# An antibody Fv against a CUE domain-containing protein

A surface that mixes nonpolar side chains with charged ones poses a double problem: a binder must cover the first without burying the second unpaired. The largely helical site on this CUE domain-containing protein from Micromonosporaceae was such a surface. Every structure and binding effect described here was computed, not measured.

Target sequence: MNRSVTDDAEAESQVPDAEDGALIEILSVLRQHFPEVDDATVVEHVNDIHKRYAAAPVRDFVPLLVEREARATLTRLTGETVPAPDQRAE

Starting Fv: VH: EVQLVESGAEVKKPGSSVKVSCMASGGTLRNYAISWVRQAPGQGLEWMGGIIPAIDMTNYAQKFQGRVTITADASTSTVYMELSSLRSEDTAVYYCARGPPGSRGFFAFHILGVWGQGTTVTVSS VL: QSALTQPASLSGSPGQSITISCSGSSSDIGGYDDVSWYQQHPGKAPKLIIYDVSKRPSGVSDRLSGSKSGTTASLTISGLQAEDEADYYCSSRLSSFSAVFGGGTKLTVL

The predicted pose of the binder on its target:
């Protein structure tokens, strides 16, 4: 089922929970795996990435794609801020 | 169909704290961005902060940082806002409001489609 | 949080069109396509009438429209009616986990 973010924002009653539940789980996992990143930053990246899929007609893989991209982004941020165990220069 | 029901009016002394509740009737708050917004008499709307109840993620407006605490109960059907060190200028109507679900607009705290009825808090000596 | 600037009051006659401005900065309106508008009648909670700059929730009249140019958002109400007399607030964000409101505009229908 493909719904735009604008239609659901105005529809105060009927919102599918499956994709919402997946996004909540993604936030929980990312928070746990990147505890050095504050909550607002984690939410910002997940939201920005998810928004890029707002118009996608097939929704089944959206959570997987969002998690993959958000993890990659957060890994780069933490690797540049706090070097990984492989001792990067920056 | 979903309604946000806030706790009743409060009269408080300066220096005390107030805790206002916001409960979903006919739905849930779990997967939503929930904002607290206040309005002093004759004044405009002021965002205080927000929460994503399912994971207890919060953020506060800088003006209220250190004085406001937003929490959710374990069932995520109720959200609370506690404001400490009350002053007379904290006299206002306090609204809770529910934003869109994550899947439909990501968690947005300025797109507030469902509002509580408002809780009047009066701070007087 | 930065305030969004709105005119304090505006008036119009029944049947006319009126536009309410909301001026921000490059860090709020200018940085996002994320403007919402609220209508508030006396003694009532605010009601969302526009989101994402120009989109109307279900049940909101097509007489209400929104737009943005640079750092200024606009709410236009055409065919003014008595029930349009209310306070109007714009809102935007500084980040994905925040909100900011304009100071509000009192609209009088004469």
């Amino acid at each position: 089922m493909n719904r735009s973010v604008t239609d659901d924002a105005e529809a105060e009653s009927q919102v599918p929970d499956a994709e919402d539940g997946a996004l909540i789980e993604i936030l929980s996992v990312l928070r746990q795996h990147f505890p050095e990143v504050d909550d607002a930053t984690v939410v910002e990246h997940v939201n920005d990435i998810h928004k890029r899929y707002a118009a996608a007609p097939v929704r089944d893989f959206v959570p997987l794609l969002v998690e993959r991209e958000a993890r990659a982004t957060l890994t780069r941020l933490t690797g540049e801020t706090v070097p990984a165990p492989d001792q990067r220069a920056e | 169909e979903v309604q946000l029901v806030e706790s009743g009016a409060e009269v408080k002394k300066p220096g005390s704290s107030v805790k206002v509740s916001c409960m979903a009737s006919g739905g849930t708050l779990r997967n939503y961005a929930i904002s607290w917004v206040r309005q002093a008499p004759g004044q405009g709307l002021e965002w205080m902060g927000g929460i994503i109840p399912a994971i207890d993620m919060t953020n506060y407006a800088q003006k209220f940082q250190g004085r406001v605490t937003i929490t959710a109960d374990a069932s995520t059907s109720t959200v609370y806002m506690e404001l400490s060190s009350l002053r007379s200028e904290d006299t206002a109507v306090y609204y809770c409001a529910r934003g869109p679900p994550g899947s439909r607009g990501f968690f947005a705290f300025h797109i507030l489609g469902v509002w509580g009825q408002g809780t009047t808090v009066t701070v007087s000596s | 949080q930065s305030a969004l600037t709105q005119p304090a009051s505006l008036s119009g006659s029944p049947g006319q069109s009126i536009t309410i401005s909301c001026s921000g900065s490059s860090s709020d309106i200018g940085g996002y396509d994320d403007v919402s508008w609220y209508q508030q009648h006396p003694g009532k909670a605010p009601k969302l009438i526009i989101y994402d700059v120009s989109k109307r929730p279900s049940g909101v009249s097509d007489r209400l429209s929104g737009s943005k140019s640079g750092t200024t958002a606009s709410l236009t109400i055409s065919g003014l009616q008595a029930e349009d007399e209310a306070d109007y607030y714009c809102s935007s964000r500084l980040s994905s986990f925040s909100a900011v409101f304009g100071g509000g505009t009192k609209l009088t229908v004469l």

Residues were numbered sequentially along each chain, not by an antibody scheme. Each variant was built on, and compared with, the best design so far, called the template.

## The CDR-H3 loop

The first variant was heavy-chain P101L + G105L + F107S. F107 had rested against target I24 and L27 and hydrogen-bonded through its backbone to N47; the other two made little or no contact. Under these changes, predicted binding was worse. The new leucines reached target I24 and L27, but the serine lost contact, suggesting that they could not replace the ring.

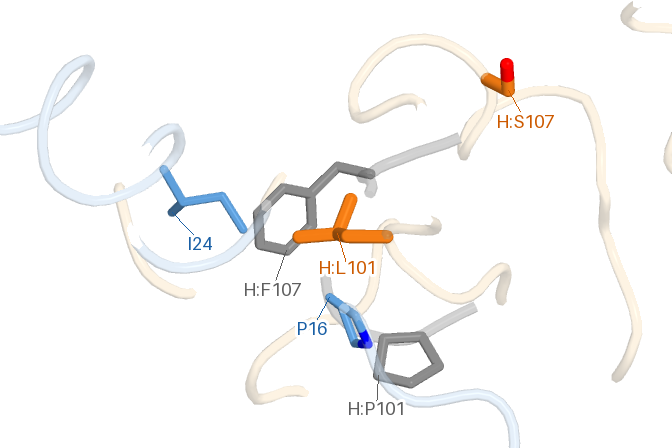
Heavy-chain F107S and P101L near target P16 and I24, old binder overlaid on the new pose, with old side chains gray, new ones orange and target residues blue. Each close-up shows one of several predicted models, with close polar atoms joined by dashes; the text goes by what most predictions agree on, which may be fewer bonds.

Heavy-chain T58M + G102K + F107L replaced the same ring and two residues that had grazed the target, T58 at D39 and G102 at D20, L23 and H50. The predicted effect was neutral, and the template stayed. The leucine lay against target L27 and V43, plausibly preserving nonpolar cover, while the methionine and lysine found no lasting partner.

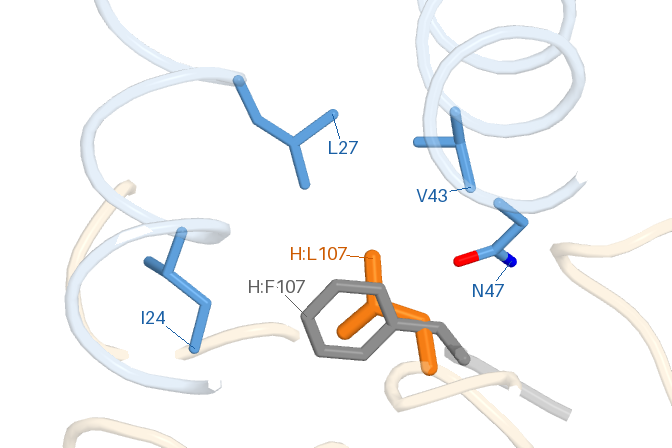
Heavy-chain F107L with target I24, L27, V43 and N47.

Heavy-chain G102A alone added a methyl group beside target D20, L23 and H50. With it, the binder was expected to bind about as tightly. The alanine kept the same glancing contacts, apparently adding little, and was not retained.

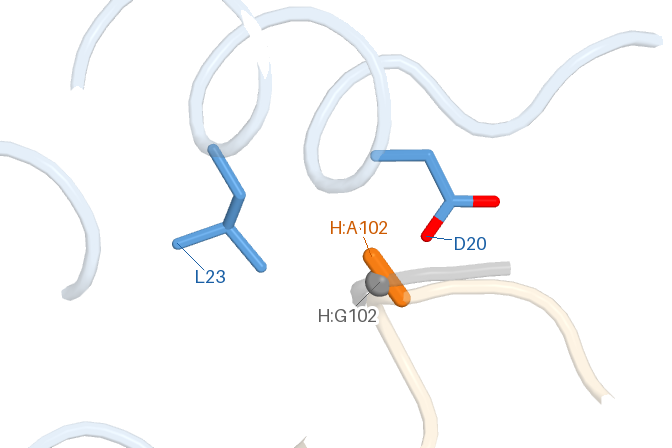
Heavy-chain G102A with target D20 and L23.

## CDR-L3 and the length of CDR-H3

Heavy-chain R104N + light-chain F97W removed an arginine that had paired with target D8 but lay near R3, and enlarged a ring covering target A40 and V43. Predicted binding was better, and this variant became the template. The tryptophan kept both contacts, while the asparagine only brushed target A54. Broader nonpolar cover or relief of charge repulsion could have been responsible.

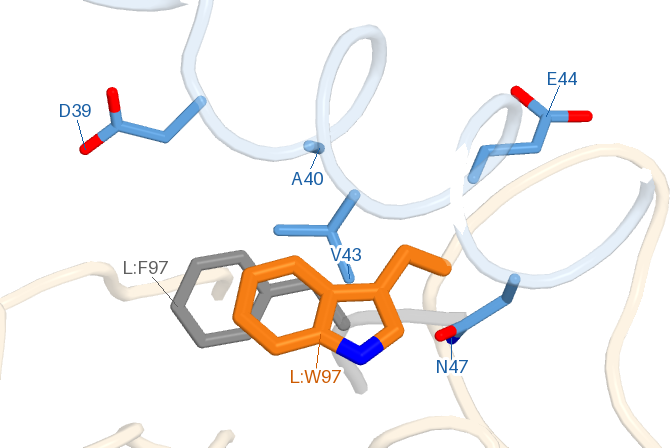
Light-chain F97W with target D39, A40, V43, E44 and N47.

Heavy-chain G102R replaced the glycine, now lightly touching target D20 and H50. The predicted effect was strongly unfavorable, and no reliable complex emerged. Crowding was possible, although lysine had been tolerated here in an earlier combination, so size and charge alone did not explain it.

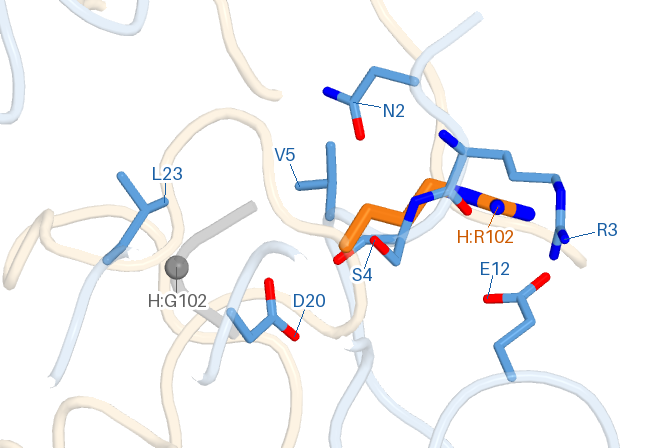
Heavy-chain G102R overlaid on the earlier pose, near target R3, E12, D20 and L23.

Heavy-chain G26L + G99R + P100F altered three residues without stable target contacts. The binder was expected to bind less tightly. The arginine paired with target D20, but the pose shifted and heavy-chain D56 lost its backbone hydrogen bond to target R31. Replacing glycine and proline may have disturbed the loop's shape.

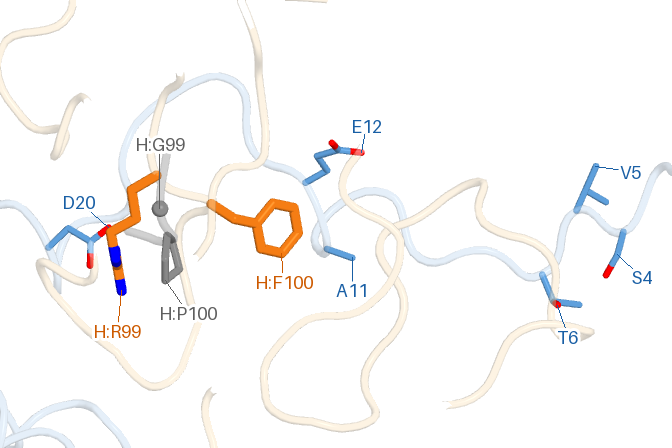
Heavy-chain P100F and G99R near target T6, A11, E12 and D20.

Heavy-chain F107W enlarged the ring lying against target I24 and L27. Under this change, modelled binding was worse. The tryptophan met L27 and N47 but left I24, and heavy-chain D56 and M57 lost contact with target R31. The larger ring probably displaced these neighbors.

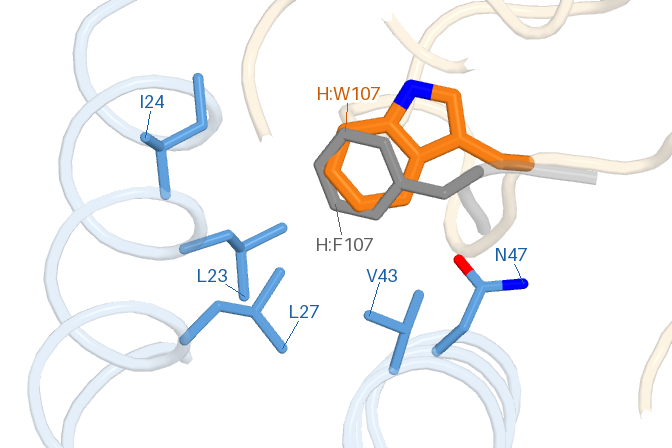
Heavy-chain F107W with target L23, I24, L27, V43 and N47.

Heavy-chain G102P + F107Y changed that ring again, along with the glycine beside target D20 and H50. The predicted effect was strongly unfavorable. The proline met target D20 and I24, and the tyrosine L27, V43 and N47, while heavy-chain A54 left I24. A stiffened backbone or a hydroxyl amid nonpolar residues might have been the cost.

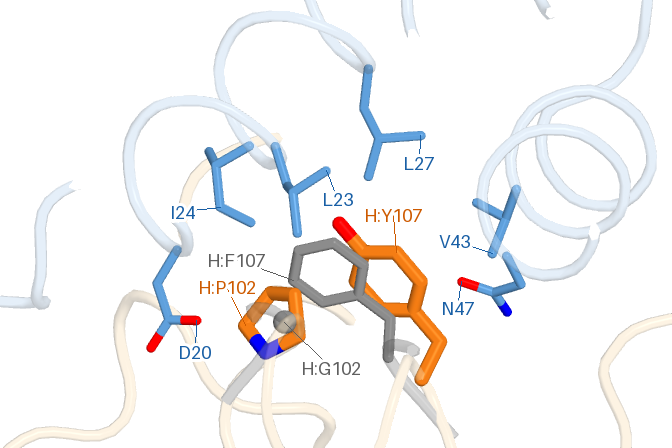
Heavy-chain G102P and F107Y with target D20, I24, L27, V43 and N47.

## CDR-H1, CDR-H2 and neighboring loops

Heavy-chain N59V + S103K replaced an asparagine resting on target A40 and a serine skimming target H50. The binder was expected to bind far less tightly. No dependable pose remained to show which change mattered, though acidic residues nearby evidently did not guarantee a place for lysine.

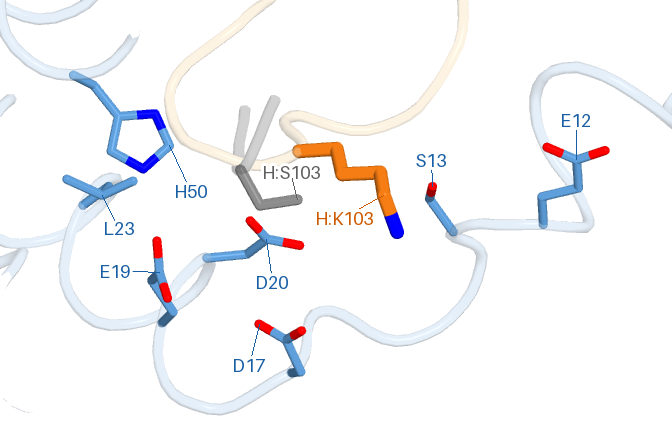
Heavy-chain S103K near target D17, E19, D20 and H50.

In heavy-chain G26E + N31F + G102D, G26 had lacked contacts, N31 had grazed target I24, and G102 had grazed target D20 and H50. Predicted binding was worse. The phenylalanine covered target P16 and I24, but heavy-chain D56 and M57 again left target R31. The new aspartate made no contact and may have been repelled by target D20.

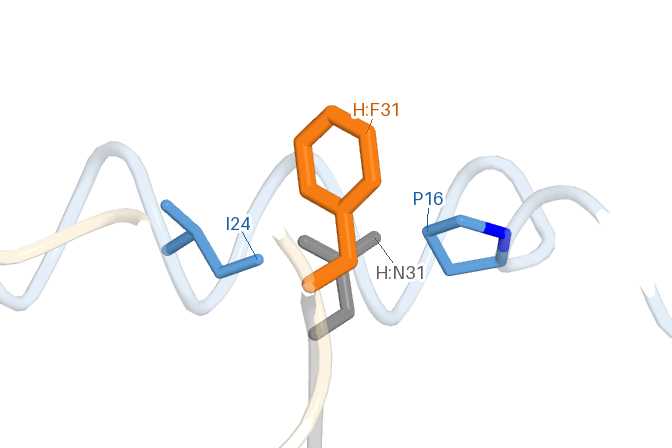
Heavy-chain N31F with target P16 and I24.

Heavy-chain A54H + G113T + light-chain W97L replaced an alanine against target I24, a glycine without contacts, and the ring over target A40 and V43. The predicted effect was unfavorable. Histidine and leucine kept those partners, the leucine adding target D39, while heavy-chain M57 left target L27. The contacts did not single out a cause.

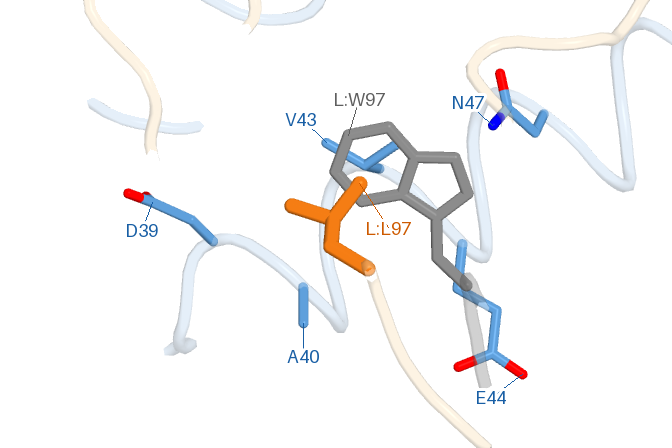
Light-chain W97L with target D39, A40, V43, E44 and N47.

## The target helix from D39 to K51

Light-chain W97T changed only the ring over target A40 and V43. With it, the binder was expected to bind far less tightly. The threonine reached only V43, and heavy-chain D56 and M57 lost their hold on target R31. The large ring thus seemed to support the adjoining heavy-chain contacts as well as its own.

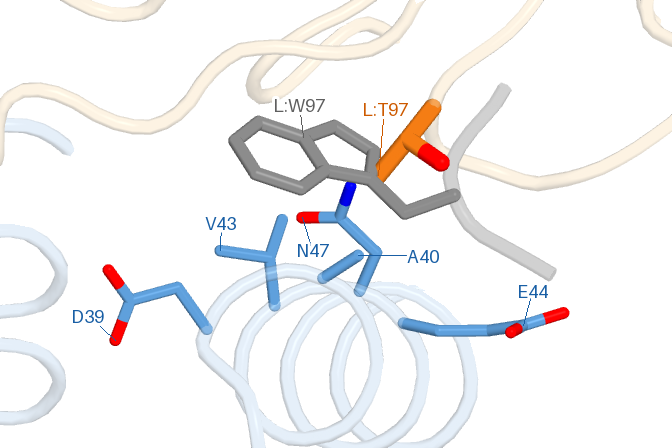
Light-chain W97T with target D39, A40, V43, E44 and N47.

Next came heavy-chain F106R + light-chain D34Y + S95I. F106 had engaged target N47 and H50, D34 had formed a salt bridge with target K51, and S95 had brushed target E44. Predicted binding was much worse, with no trustworthy pose. Removing an acid and adding a base near K51 may have created repulsion.

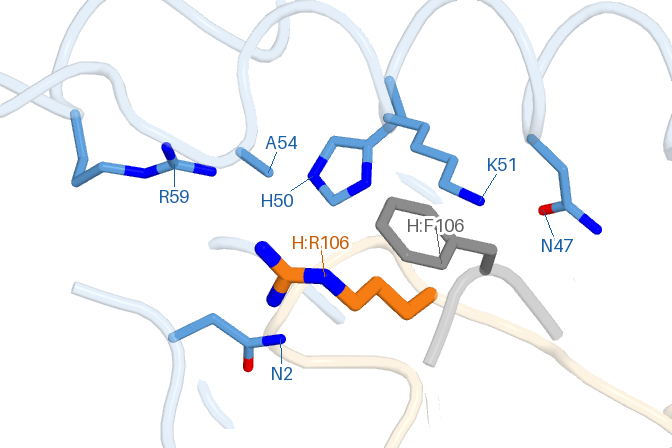
Heavy-chain F106R overlaid on the earlier pose, near target N47, H50 and K51.

Light-chain R93Y removed an arginine that paired with target D48 in this template. The predicted effect was favorable, and the change was carried forward. The tyrosine only skimmed target E44 and N47, while heavy-chain Y32 gained contact with target P16. The arginine had lain near target K51 in the starting design, so removing its charge may have outweighed the lost salt bridge.

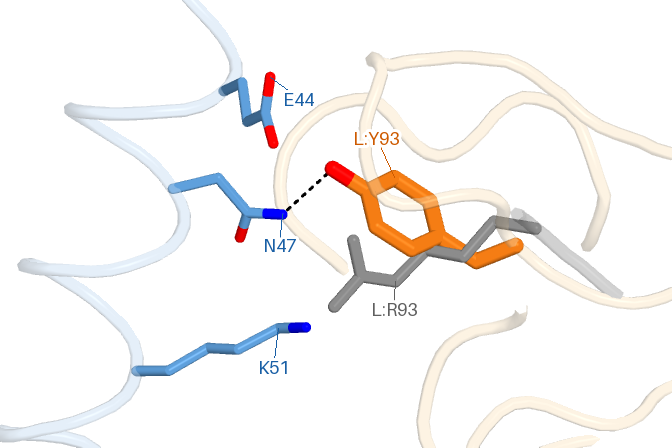
Light-chain R93Y with target E44, N47 and K51, old binder overlaid on the new pose.

Heavy-chain G99S + F106Y + light-chain W97Q replaced a glycine without contacts, the ring against target N47, and the ring now spanning target D39, A40 and V43. The binder was expected to bind far less tightly. The tyrosine made only faint contacts, and the glutamine met target A40 and E44 but not V43. Losing the tryptophan probably contributed, as it had with threonine.

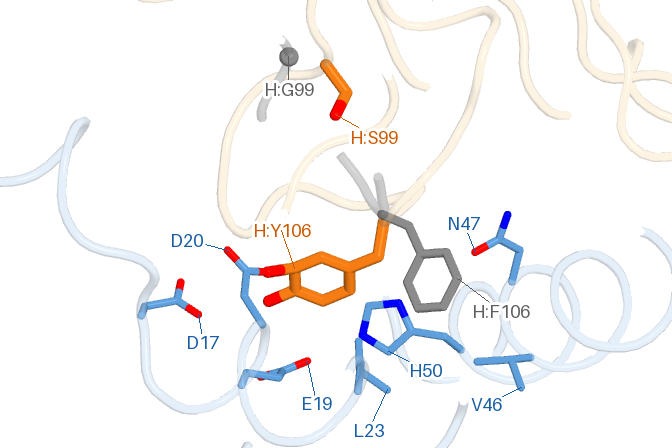
Heavy-chain F106Y and G99S near target D20, L23, N47 and H50.

## The two sides of the helical site

Heavy-chain I55K put a charge in place of an isoleucine that lay against target I24 and L27 and hydrogen-bonded through its backbone to R31. Under this change, predicted binding was much worse, and the model could not place the binder with confidence. Burying lysine on a nonpolar patch near an arginine was the likely penalty.

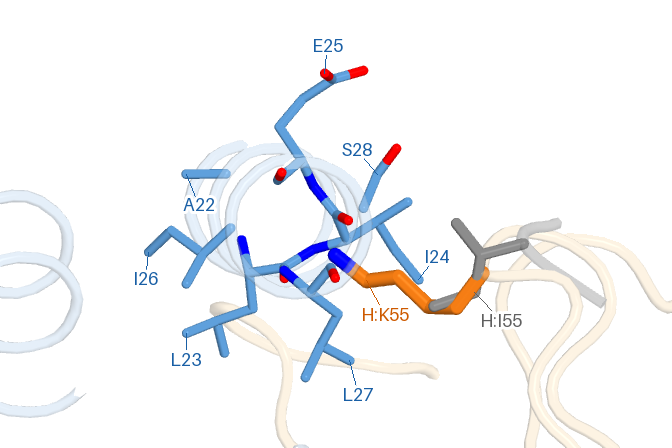
Heavy-chain I55K overlaid on the earlier pose, near target I24, L27 and S28.

Heavy-chain G102T + light-chain Y93I replaced a glycine whose backbone now hydrogen-bonded to target D20 and the tyrosine skimming target E44 and N47. The predicted effect was strongly unfavorable. The threonine pressed against D20 without that bond, heavy-chain S103 lost its own backbone bond to D20, and the isoleucine made no lasting contact. Disturbed hydrogen bonding was plausible, but neither change was tested alone.

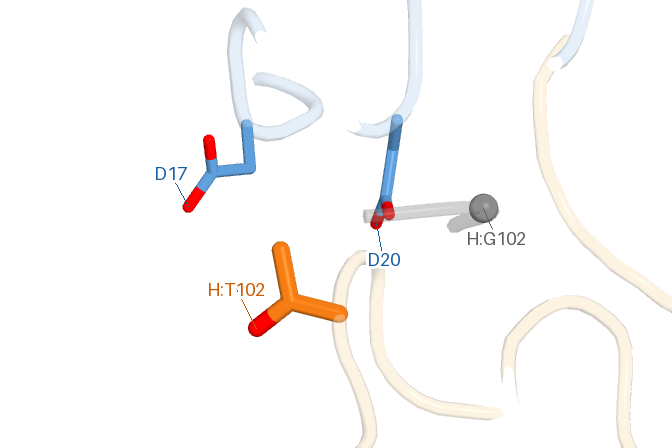
Heavy-chain G102T with target D17 and D20, old binder overlaid on the new pose.

In heavy-chain F106N + F109L + light-chain S96G, F106 had rested on target N47, F109 had lacked contacts, and S96 had grazed target A40 and E44. The binder was expected to bind more tightly, and all three changes were kept. The asparagine hydrogen-bonded to target H50 and, through its backbone, to N47, and also touched K51. The glycine backbone bonded to target E44, while the leucine made no contact. Better polar pairing probably helped, though the credit could not be divided.

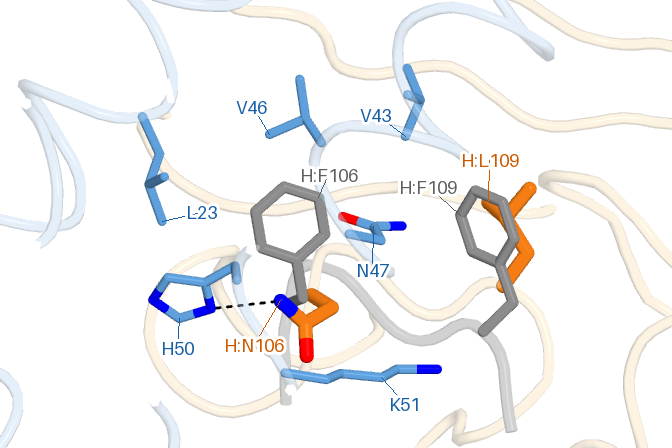
Heavy-chain F106N and F109L near target V43, N47, H50 and K51.

## What the target asked of a binder

That last variant was the best overall, carrying heavy-chain R104N + F106N + F109L and light-chain R93Y + S96G + F97W. It was predicted to bind far better than the starting Fv, with a confidently modelled interface.

Final Fv: VH: EVQLVESGAEVKKPGSSVKVSCMASGGTLRNYAISWVRQAPGQGLEWMGGIIPAIDMTNYAQKFQGRVTITADASTSTVYMELSSLRSEDTAVYYCARGPPGSNGNFALHILGVWGQGTTVTVSS VL: QSALTQPASLSGSPGQSITISCSGSSSDIGGYDDVSWYQQHPGKAPKLIIYDVSKRPSGVSDRLSGSKSGTTASLTISGLQAEDEADYYCSSYLSGWSAVFGGGTKLTVL

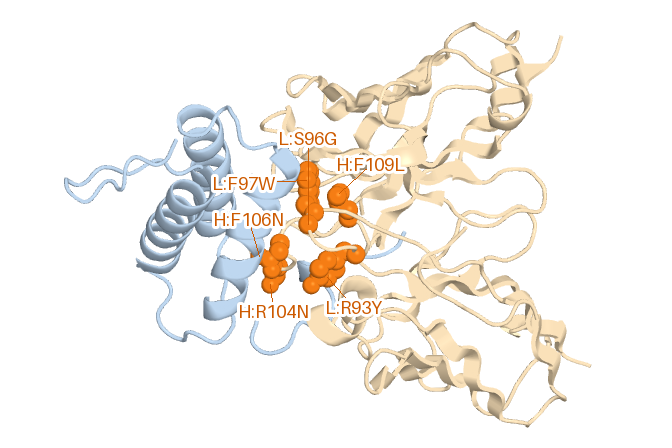
The whole final complex, with the target pale blue, the binder pale orange and side chains that differ from the start as orange spheres.

The predictions favored nonpolar cover of target I24, L27, A40 and V43, supplied chiefly by heavy-chain I55, M57 and F107 and a large aromatic residue at light-chain 97. At heavy-chain 107, leucine was tolerated in one combination, whereas tryptophan was unfavorable.

Around this center, they favored neutral side chains and backbone hydrogen bonds: heavy-chain S103 at target D20, the CDR-H2 backbone at target R31 and D39, light-chain G96 at target E44, and heavy-chain N106 at target N47 and H50. Tyrosine was preferred to arginine at light-chain 93, and glycine remained the safest choice at heavy-chain 102.

They disfavored lysine at heavy-chain 55, arginine at heavy-chain 102, smaller polar residues at light-chain 97, and new contacts gained at the expense of the CDR-H2 hold on target L27 and R31.